Engineer: A tyrosine on one of the target's helices sits among hydrophobic side chains, with a histidine a turn away. The protein is a putative cytosine/adenosine deaminase from Maribacter sp., and the binder is a helical minibinder.

Target sequence: MQSAQNNLNMVNHDFYMAKCIQLAEEAKQNGNTPVGALIVSKDEILGIGRENTRSKKDITRHAEIEAIQNALKKVKSLKGAILYTTHEPCVMCSYVIRHYEIGTVVFGLRSKYIGGKSSEFNLLETENIPIWSQPPSFIEGVLVKECQQLSINN

Starting binder: NEFFRDLAEQFNFAFSMLFREAREKGDRRALREIKRLYRRWRRKLERFIRRMAGDDFDEDELRSYFRFPPLDN

Predicted complex (target, then binder):
């Protein structure tokens, strides 16, 4: 059996993204945008989130923010944690991700307009905010075909 | 209209929180840099909205999205 240290280098991003997709399907069933998210640290899921903006009538109820808030119930710090989300975080979620010093962001689909990494409003990636440390690392396109299916009626 | 309003609200949320964090830390240099970034990105967002709205563009509605800008007063 490989050591725990060797297993950290082989984190299976597909496994966690598949769980985000299940959460996104739950959000869709509740009438919300199909976005799901997880916070993971040391191979432990610390928090889950489903998009709830329509259900809660609150534009801040993105899956990423819910996952972060739930993870903070279990730990005092998310510094260096991994965020998995089906969709590229927006500029609002980018603030929260940077504030809590998330170390890696793994996502499936790019946002069409105001994505926090891929758009010109790249708050998630910028190094021009003096009160912030280094931006997170990024892995994108994980299970992208499955994430695309979330927007298609079946 | 609702799509553009939501984009502006998300943008304003992020910068409102940035200004608050910089103020709480007492970091005046950071506050100046965040103000400069806010003004540059607001201009970009306004240009984006004008392009996407096309013939439906309403300057008074656009102005209303930024009536109470974070830390401009």
């Amino acid at each position: 059996m490989q050591s725990a240290q060797n297993n950290l280098n082989m984190v299976n991003h597909d496994f966690y993204m598949a769980k985000c997709i299940q959460l996104a399907e739950e959000a869709k069933q509740n009438g919300n945008t199909p976005v799901g998210a997880l916070i993971v640290s040391k191979d432990e899921i610390l928090g889950i989130g489903r998009e709830n903006t329509r259900s809660k009538k609150d534009i801040t109820r993105h899956a990423e923010i819910e996952a972060i808030q739930n993870a903070l119930k279990k730990v005092k710090s998310l510094k260096g944690a991994i965020l998995y989300t089906t969709h590229e975080p927006c500029v609002m979620c980018s603030y929260v991700i940077r504030h809590y010093e998330i170390g890696t962001v793994v996502f499936g689909l790019r946002s069409k307009y105001i994505g926090g990494k891929s758009s010109e409003f790249n708050l998630l990636e910028t190094e021009n905010i003096p009160i912030w440390s280094q931006p997170p690392s990024f892995i994108e396109g994980v299970l992208v075909k499955e994430c695309q299916q979330l927007s298609i009626n079946n | 209209n609702e799509f553009f309003r939501d984009l502006a609200e998300q943008f304003n949320f992020a910068f409102s929180m940035l200004f608050r964090e910089a103020r709480e830390k007492g970091d005046r240099r950071a506050l100046r840099e965040i103000k400069r970034l806010y003004r540059r990105w607001r201009r970009k967002l306004e240009r984006f909205i004008r392009r996407m709205a096309g013939d439906d563009f309403d300057e008074d509605e656009l102005r209303s999205y930024f009536r109470f800008p974070p830390l401009d007063n």

Analyst: That tyrosine is the target's Tyr95. Every structure and binding effect here, however plausible, is a prediction rather than a measurement. Each round mutates the parent sequence, the best binder so far, and is judged against it.

Engineer: What does Leu45 to Ala do, in the binder's second helix?

Analyst: It is predicted to weaken binding. Alanine still meets target Phe121, and binder Gln10 picks up target Cys90, but the smaller side chain probably covers the phenylalanine ring less well.

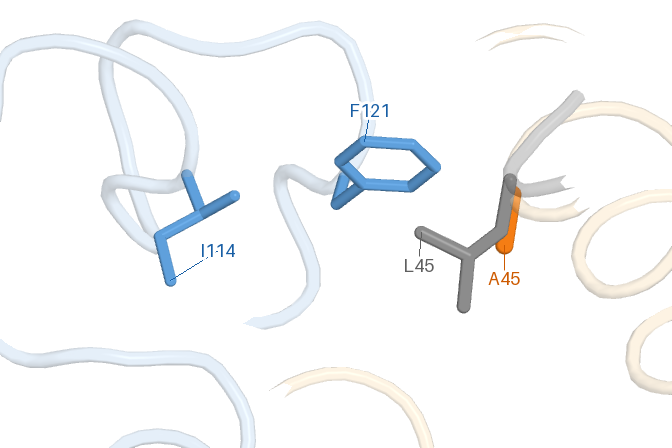
Leu45 to Ala near target Ile114 and Phe121, with the old side chain gray, the new one orange and target residues blue. Only one of the repeated predictions is pictured each time, with dashes for its possible hydrogen bonds; only those that persist from model to model count as bonds in the text.

Engineer: How about Glu21 to Asp, in the first helix, with Trp41 to Asp, in the second?

Analyst: The pair scores below the parent sequence. Position 21 keeps its hydrogen bonds to target Tyr95 and His99, and leans on Tyr95 instead of Ile131. Trp41 covers target Phe121, Asn122 and Leu123, whereas aspartate only grazes Phe121. That lost surface is a plausible cause, though this round cannot separate the mutations.

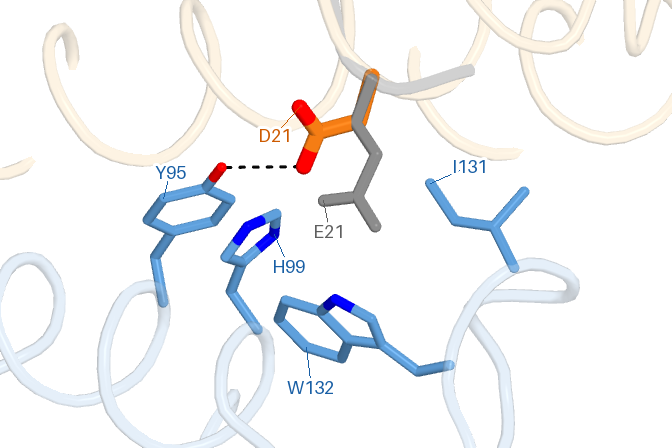
Glu21 to Asp with target Tyr95, His99, Ile131 and Trp132.

Engineer: And Glu33 to Gly with Leu37 to Phe, both in the second helix?

Analyst: Together they are computed to be unfavorable. Phenylalanine reaches target Ile129 more fully than leucine, but glycine gives up target Pro130, and binder Lys44 loses target Glu120. Glycine may also loosen the helix; neither mutation can be blamed individually.

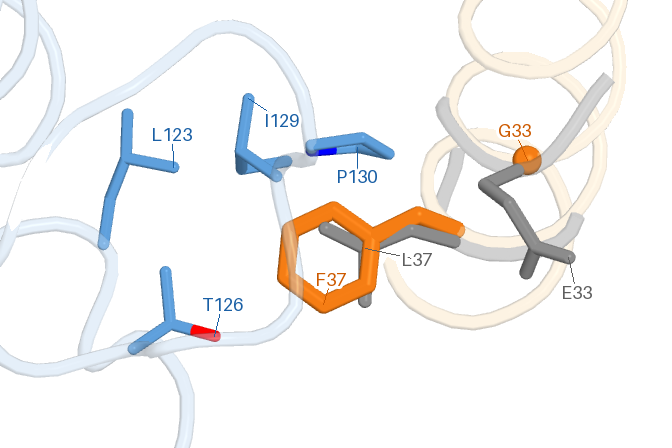
Leu37 to Phe and Glu33 to Gly with target Leu123, Thr126, Ile129 and Pro130.

Engineer: What about Ala14 to Tyr, in the first helix?

Analyst: That is predicted to impair binding severely. Alanine's methyl group rests against target Val91, and with tyrosine no reliable binding arrangement emerges. The likely reading is that an aromatic ring has no room there.

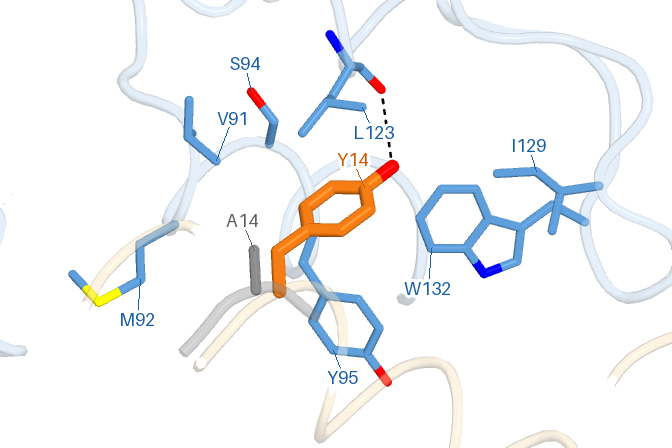
Ala14 to Tyr with target Val91, Met92, Ser94, Tyr95, Leu123, Ile129 and Trp132.

Engineer: One turn along, what happens with Leu18 to Lys?

Analyst: It scores far below the parent sequence. Leucine nestles among target Tyr95, Leu123, Ile129 and Trp132, while the lysine variant cannot be placed with confidence. Burying a charge in that hydrophobic pocket would presumably be costly.

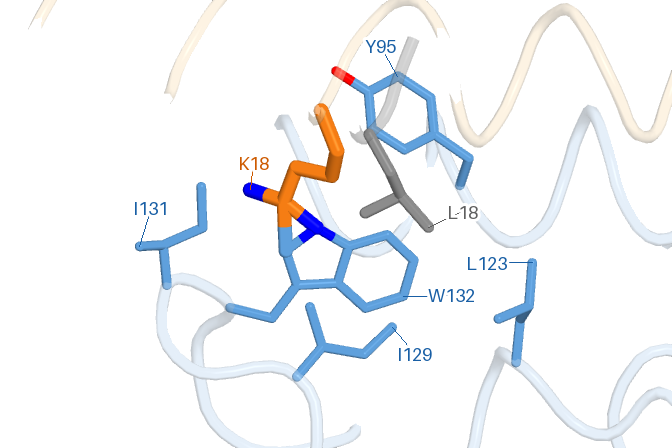
Leu18 to Lys with target Tyr95, Leu123, Ile129, Ile131 and Trp132.

Engineer: How do Phe11 to Leu and Glu21 to Gln fare together?

Analyst: They are predicted to weaken binding. Either residue at 11 merely brushes target Val91, glutamine keeps glutamate's links to target Tyr95, His99 and Ile131, and binder Gln10 gains target Cys90. The contacts don't explain the decline. The missing charge or the missing ring could matter.

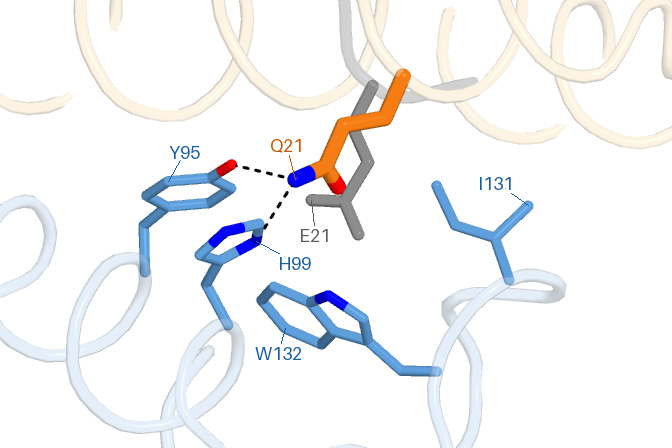
Glu21 to Gln with target Tyr95, His99, Ile131 and Trp132.

Engineer: What does Phe13 to Tyr do in the first helix?

Analyst: Predicted binding is essentially unchanged, so the parent sequence stays. The ring still lies on target Met92 and now also meets Thr60. The added hydroxyl seems tolerated without contributing much.

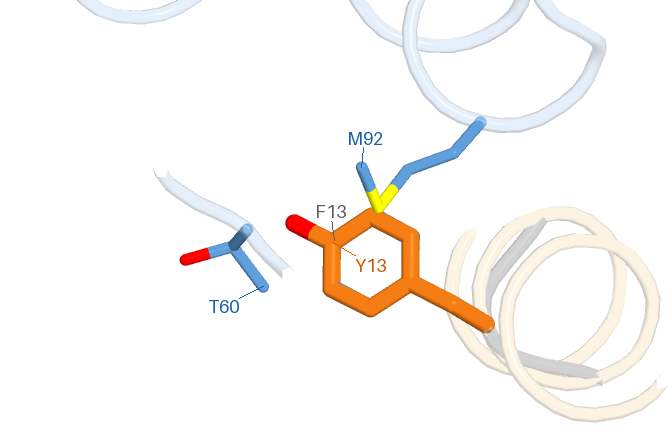
Phe13 to Tyr with target Thr60 and Met92.

Engineer: And Trp41 to Tyr?

Analyst: This mutation is computed to be unfavorable. Tyrosine keeps target Phe121 and forms hydrogen bonds to Asn122, including its backbone, but loses Leu123. Those polar bonds apparently don't replace tryptophan's broad nonpolar face.

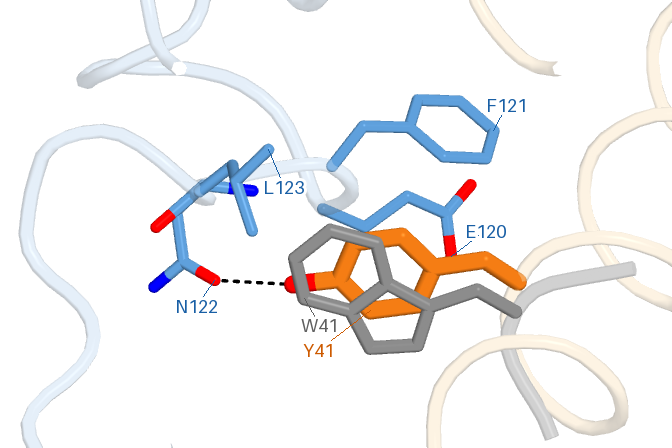
Trp41 to Tyr with target Glu120, Phe121, Asn122 and Leu123.

Engineer: What if Phe13 to Gln accompanies Leu18 to Lys?

Analyst: The combination is predicted to impair binding greatly. It replaces the ring on target Met92 and the leucine beside target Tyr95, and no dependable complex results. Lys18 alone does the same, so this says little about Gln13.

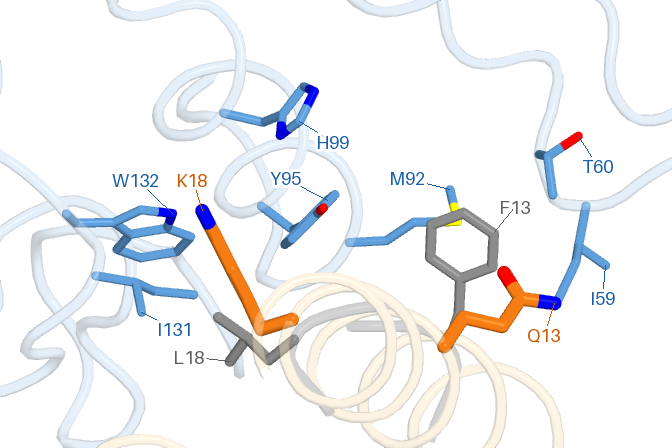
Leu18 to Lys and Phe13 to Gln, overlaid on the parent's pose, with target Ile59, Thr60, Met92, Tyr95, His99, Ile131 and Trp132.

Engineer: How does Gln10 to Val compare, in the first helix?

Analyst: It scores far below the parent sequence. Yet valine keeps glutamine's contact with target Met92 and adds Ile59 and Ile114. Binder Phe11 also reaches target Phe121, and the backbone of binder Met17 bonds to target Tyr95. These gains leave the drop unexplained, although beta-branched valine generally suits helices less than glutamine does.

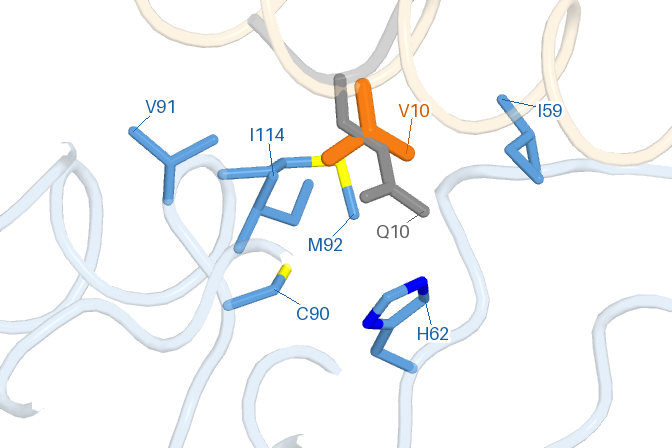
Gln10 to Val with target Ile59, His62, Cys90, Val91, Met92 and Ile114.

Engineer: What about Asp6 to Ser, a turn earlier?

Analyst: It scores about level with the parent sequence, which is retained. Aspartate only skims target Ile59, and serine has no lasting contact, so little seems to be at stake.

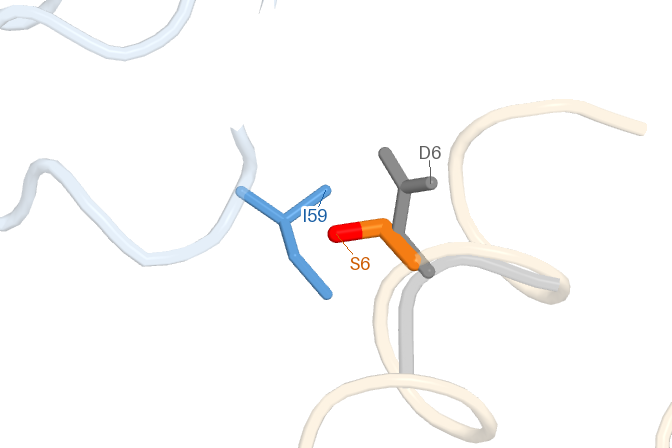
Asp6 to Ser with target Ile59.

Engineer: What comes of Trp41 to Ala?

Analyst: Binding is predicted to weaken sharply. Alanine loses target Asn122 and Leu123 and hardly reaches Phe121, while binder Met52 slips off target Tyr113. Alongside the tyrosine result, this suggests the large indole ring anchors the second helix.

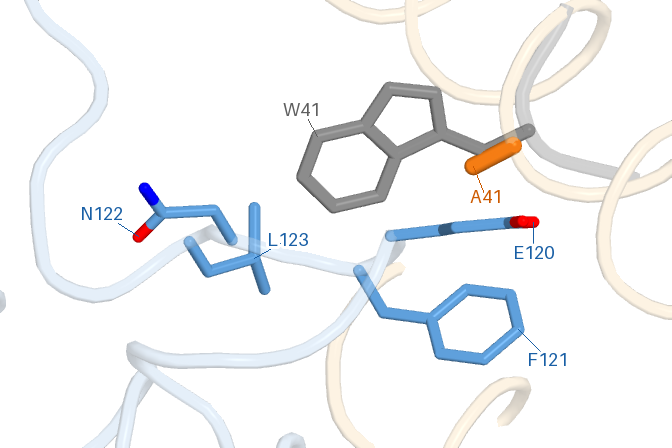
Trp41 to Ala with target Glu120, Phe121, Asn122 and Leu123.

Engineer: And Ala14 to Glu with Ala22 to Met?

Analyst: That pairing is computed to be highly unfavorable. The alanines sit against target Val91 and Ile131 respectively, and the variant finds no trustworthy fit. Crowding at 14 would agree with the tyrosine result there, but Met22 may contribute too.

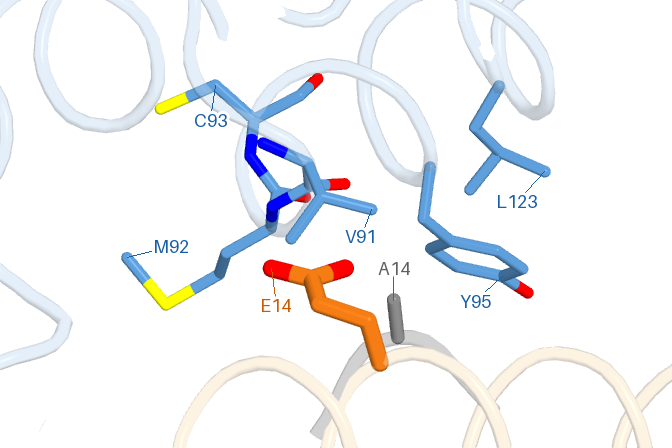
Ala14 to Glu, overlaid on the parent's pose, with target Val91, Met92, Cys93, Tyr95 and Leu123.

Engineer: What does Ile34 to Ala do in the second helix?

Analyst: It is computed to be roughly neutral and is not kept. Isoleucine lightly touches target Ile129 and Ile131, alanine only Ile129. Meanwhile binder Ala30 gains target Ile131, and hydrogen bonds form from binder Glu21 to target Trp132 and from the binder's Met17 backbone to target Tyr95. These may offset a small loss.

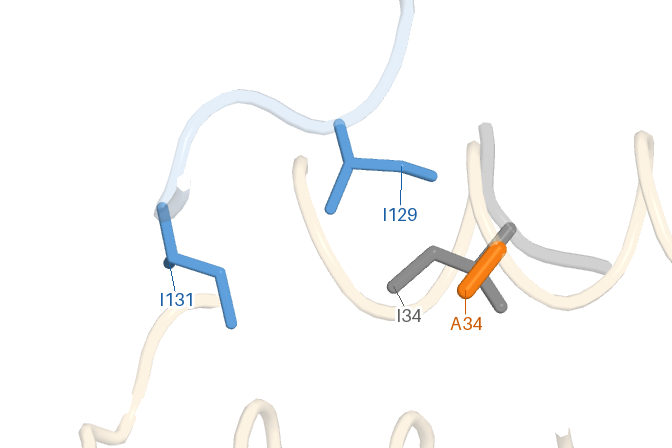
Ile34 to Ala with target Ile129 and Ile131.

Engineer: How does Glu21 to Asp fare by itself?

Analyst: It is predicted to strengthen binding, and this variant becomes the parent sequence. Aspartate preserves the hydrogen bonds to target Tyr95 and His99, trading contact with Ile131 for packing against Tyr95. The shorter side chain may hold its carboxylate in place with less flexibility to lose. This also points to Trp41 to Asp as the liability in the earlier pair.

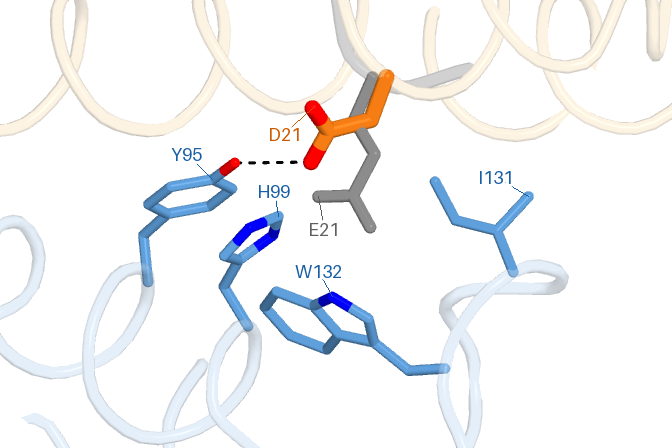
Glu21 to Asp with target Tyr95, His99, Ile131 and Trp132.

Engineer: With Asp21 in place, what about Met17 to Gly and Phe48 to Leu?

Analyst: The pair is predicted to improve binding and is carried forward. Methionine's side chain lies against target Tyr95, whereas glycine hydrogen-bonds to it through the backbone. Phe48 rests on target Tyr113, while leucine only brushes Tyr113 and Phe121. Relative to the parent sequence, binder Phe3 gains target Tyr113, and binder Gln10 gains target Ile59 and Ile114. Less bulk may let the first helix settle closer, but neither mutation earns the credit alone.

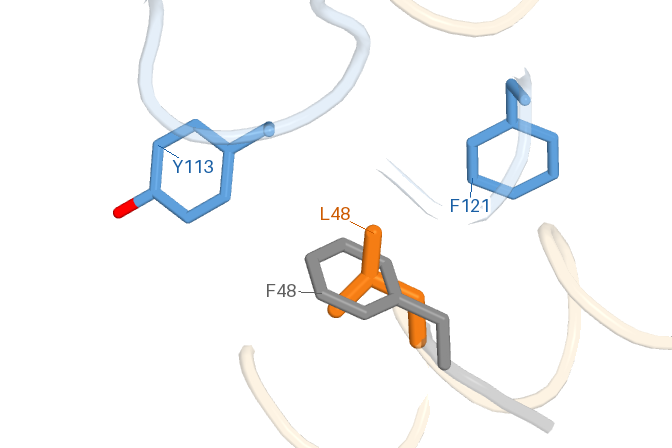
Phe48 to Leu with target Tyr113 and Phe121.

Engineer: Which design comes out best overall?

Analyst: The one carrying Met17 to Gly, Glu21 to Asp and Phe48 to Leu. It scores above the starting binder, and its interface is predicted with confidence.

Final binder: NEFFRDLAEQFNFAFSGLFRDAREKGDRRALREIKRLYRRWRRKLERLIRRMAGDDFDEDELRSYFRFPPLDN

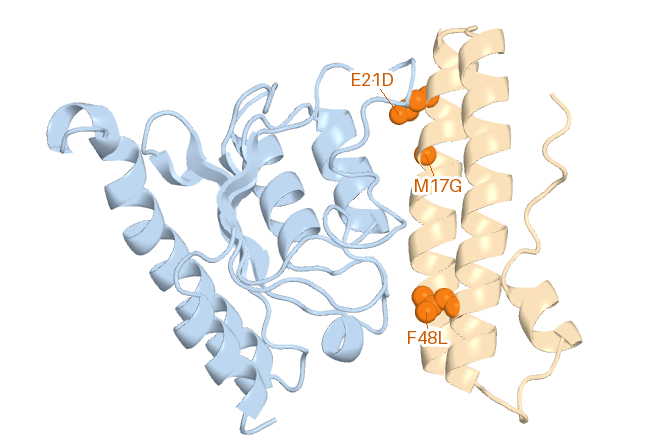
The final complex, with the target pale blue, the binder pale orange and side chains that differ from the start as orange spheres.

Engineer: So what does this target want from a binder?

Analyst: The predictions favor hydrophobic anchors on both helices: Leu18 among target Tyr95, Ile129 and Trp132, and Trp41 across target Phe121, Asn122 and Leu123, with Leu45 also covering Phe121. They favor a small residue at 14 against target Val91, glutamine over valine at 10, and a short aspartate at 21 bonding to target Tyr95 and His99. Gly17 and Leu48 are supported only as a pair.

Either phenylalanine or tyrosine suits position 13, and positions 6 and 34 tolerate the smaller residues tried. The changes predicted to be worth avoiding are bulk at 14, a positive charge at 18, beta-branched valine at 10, and smaller side chains at 41 or 45.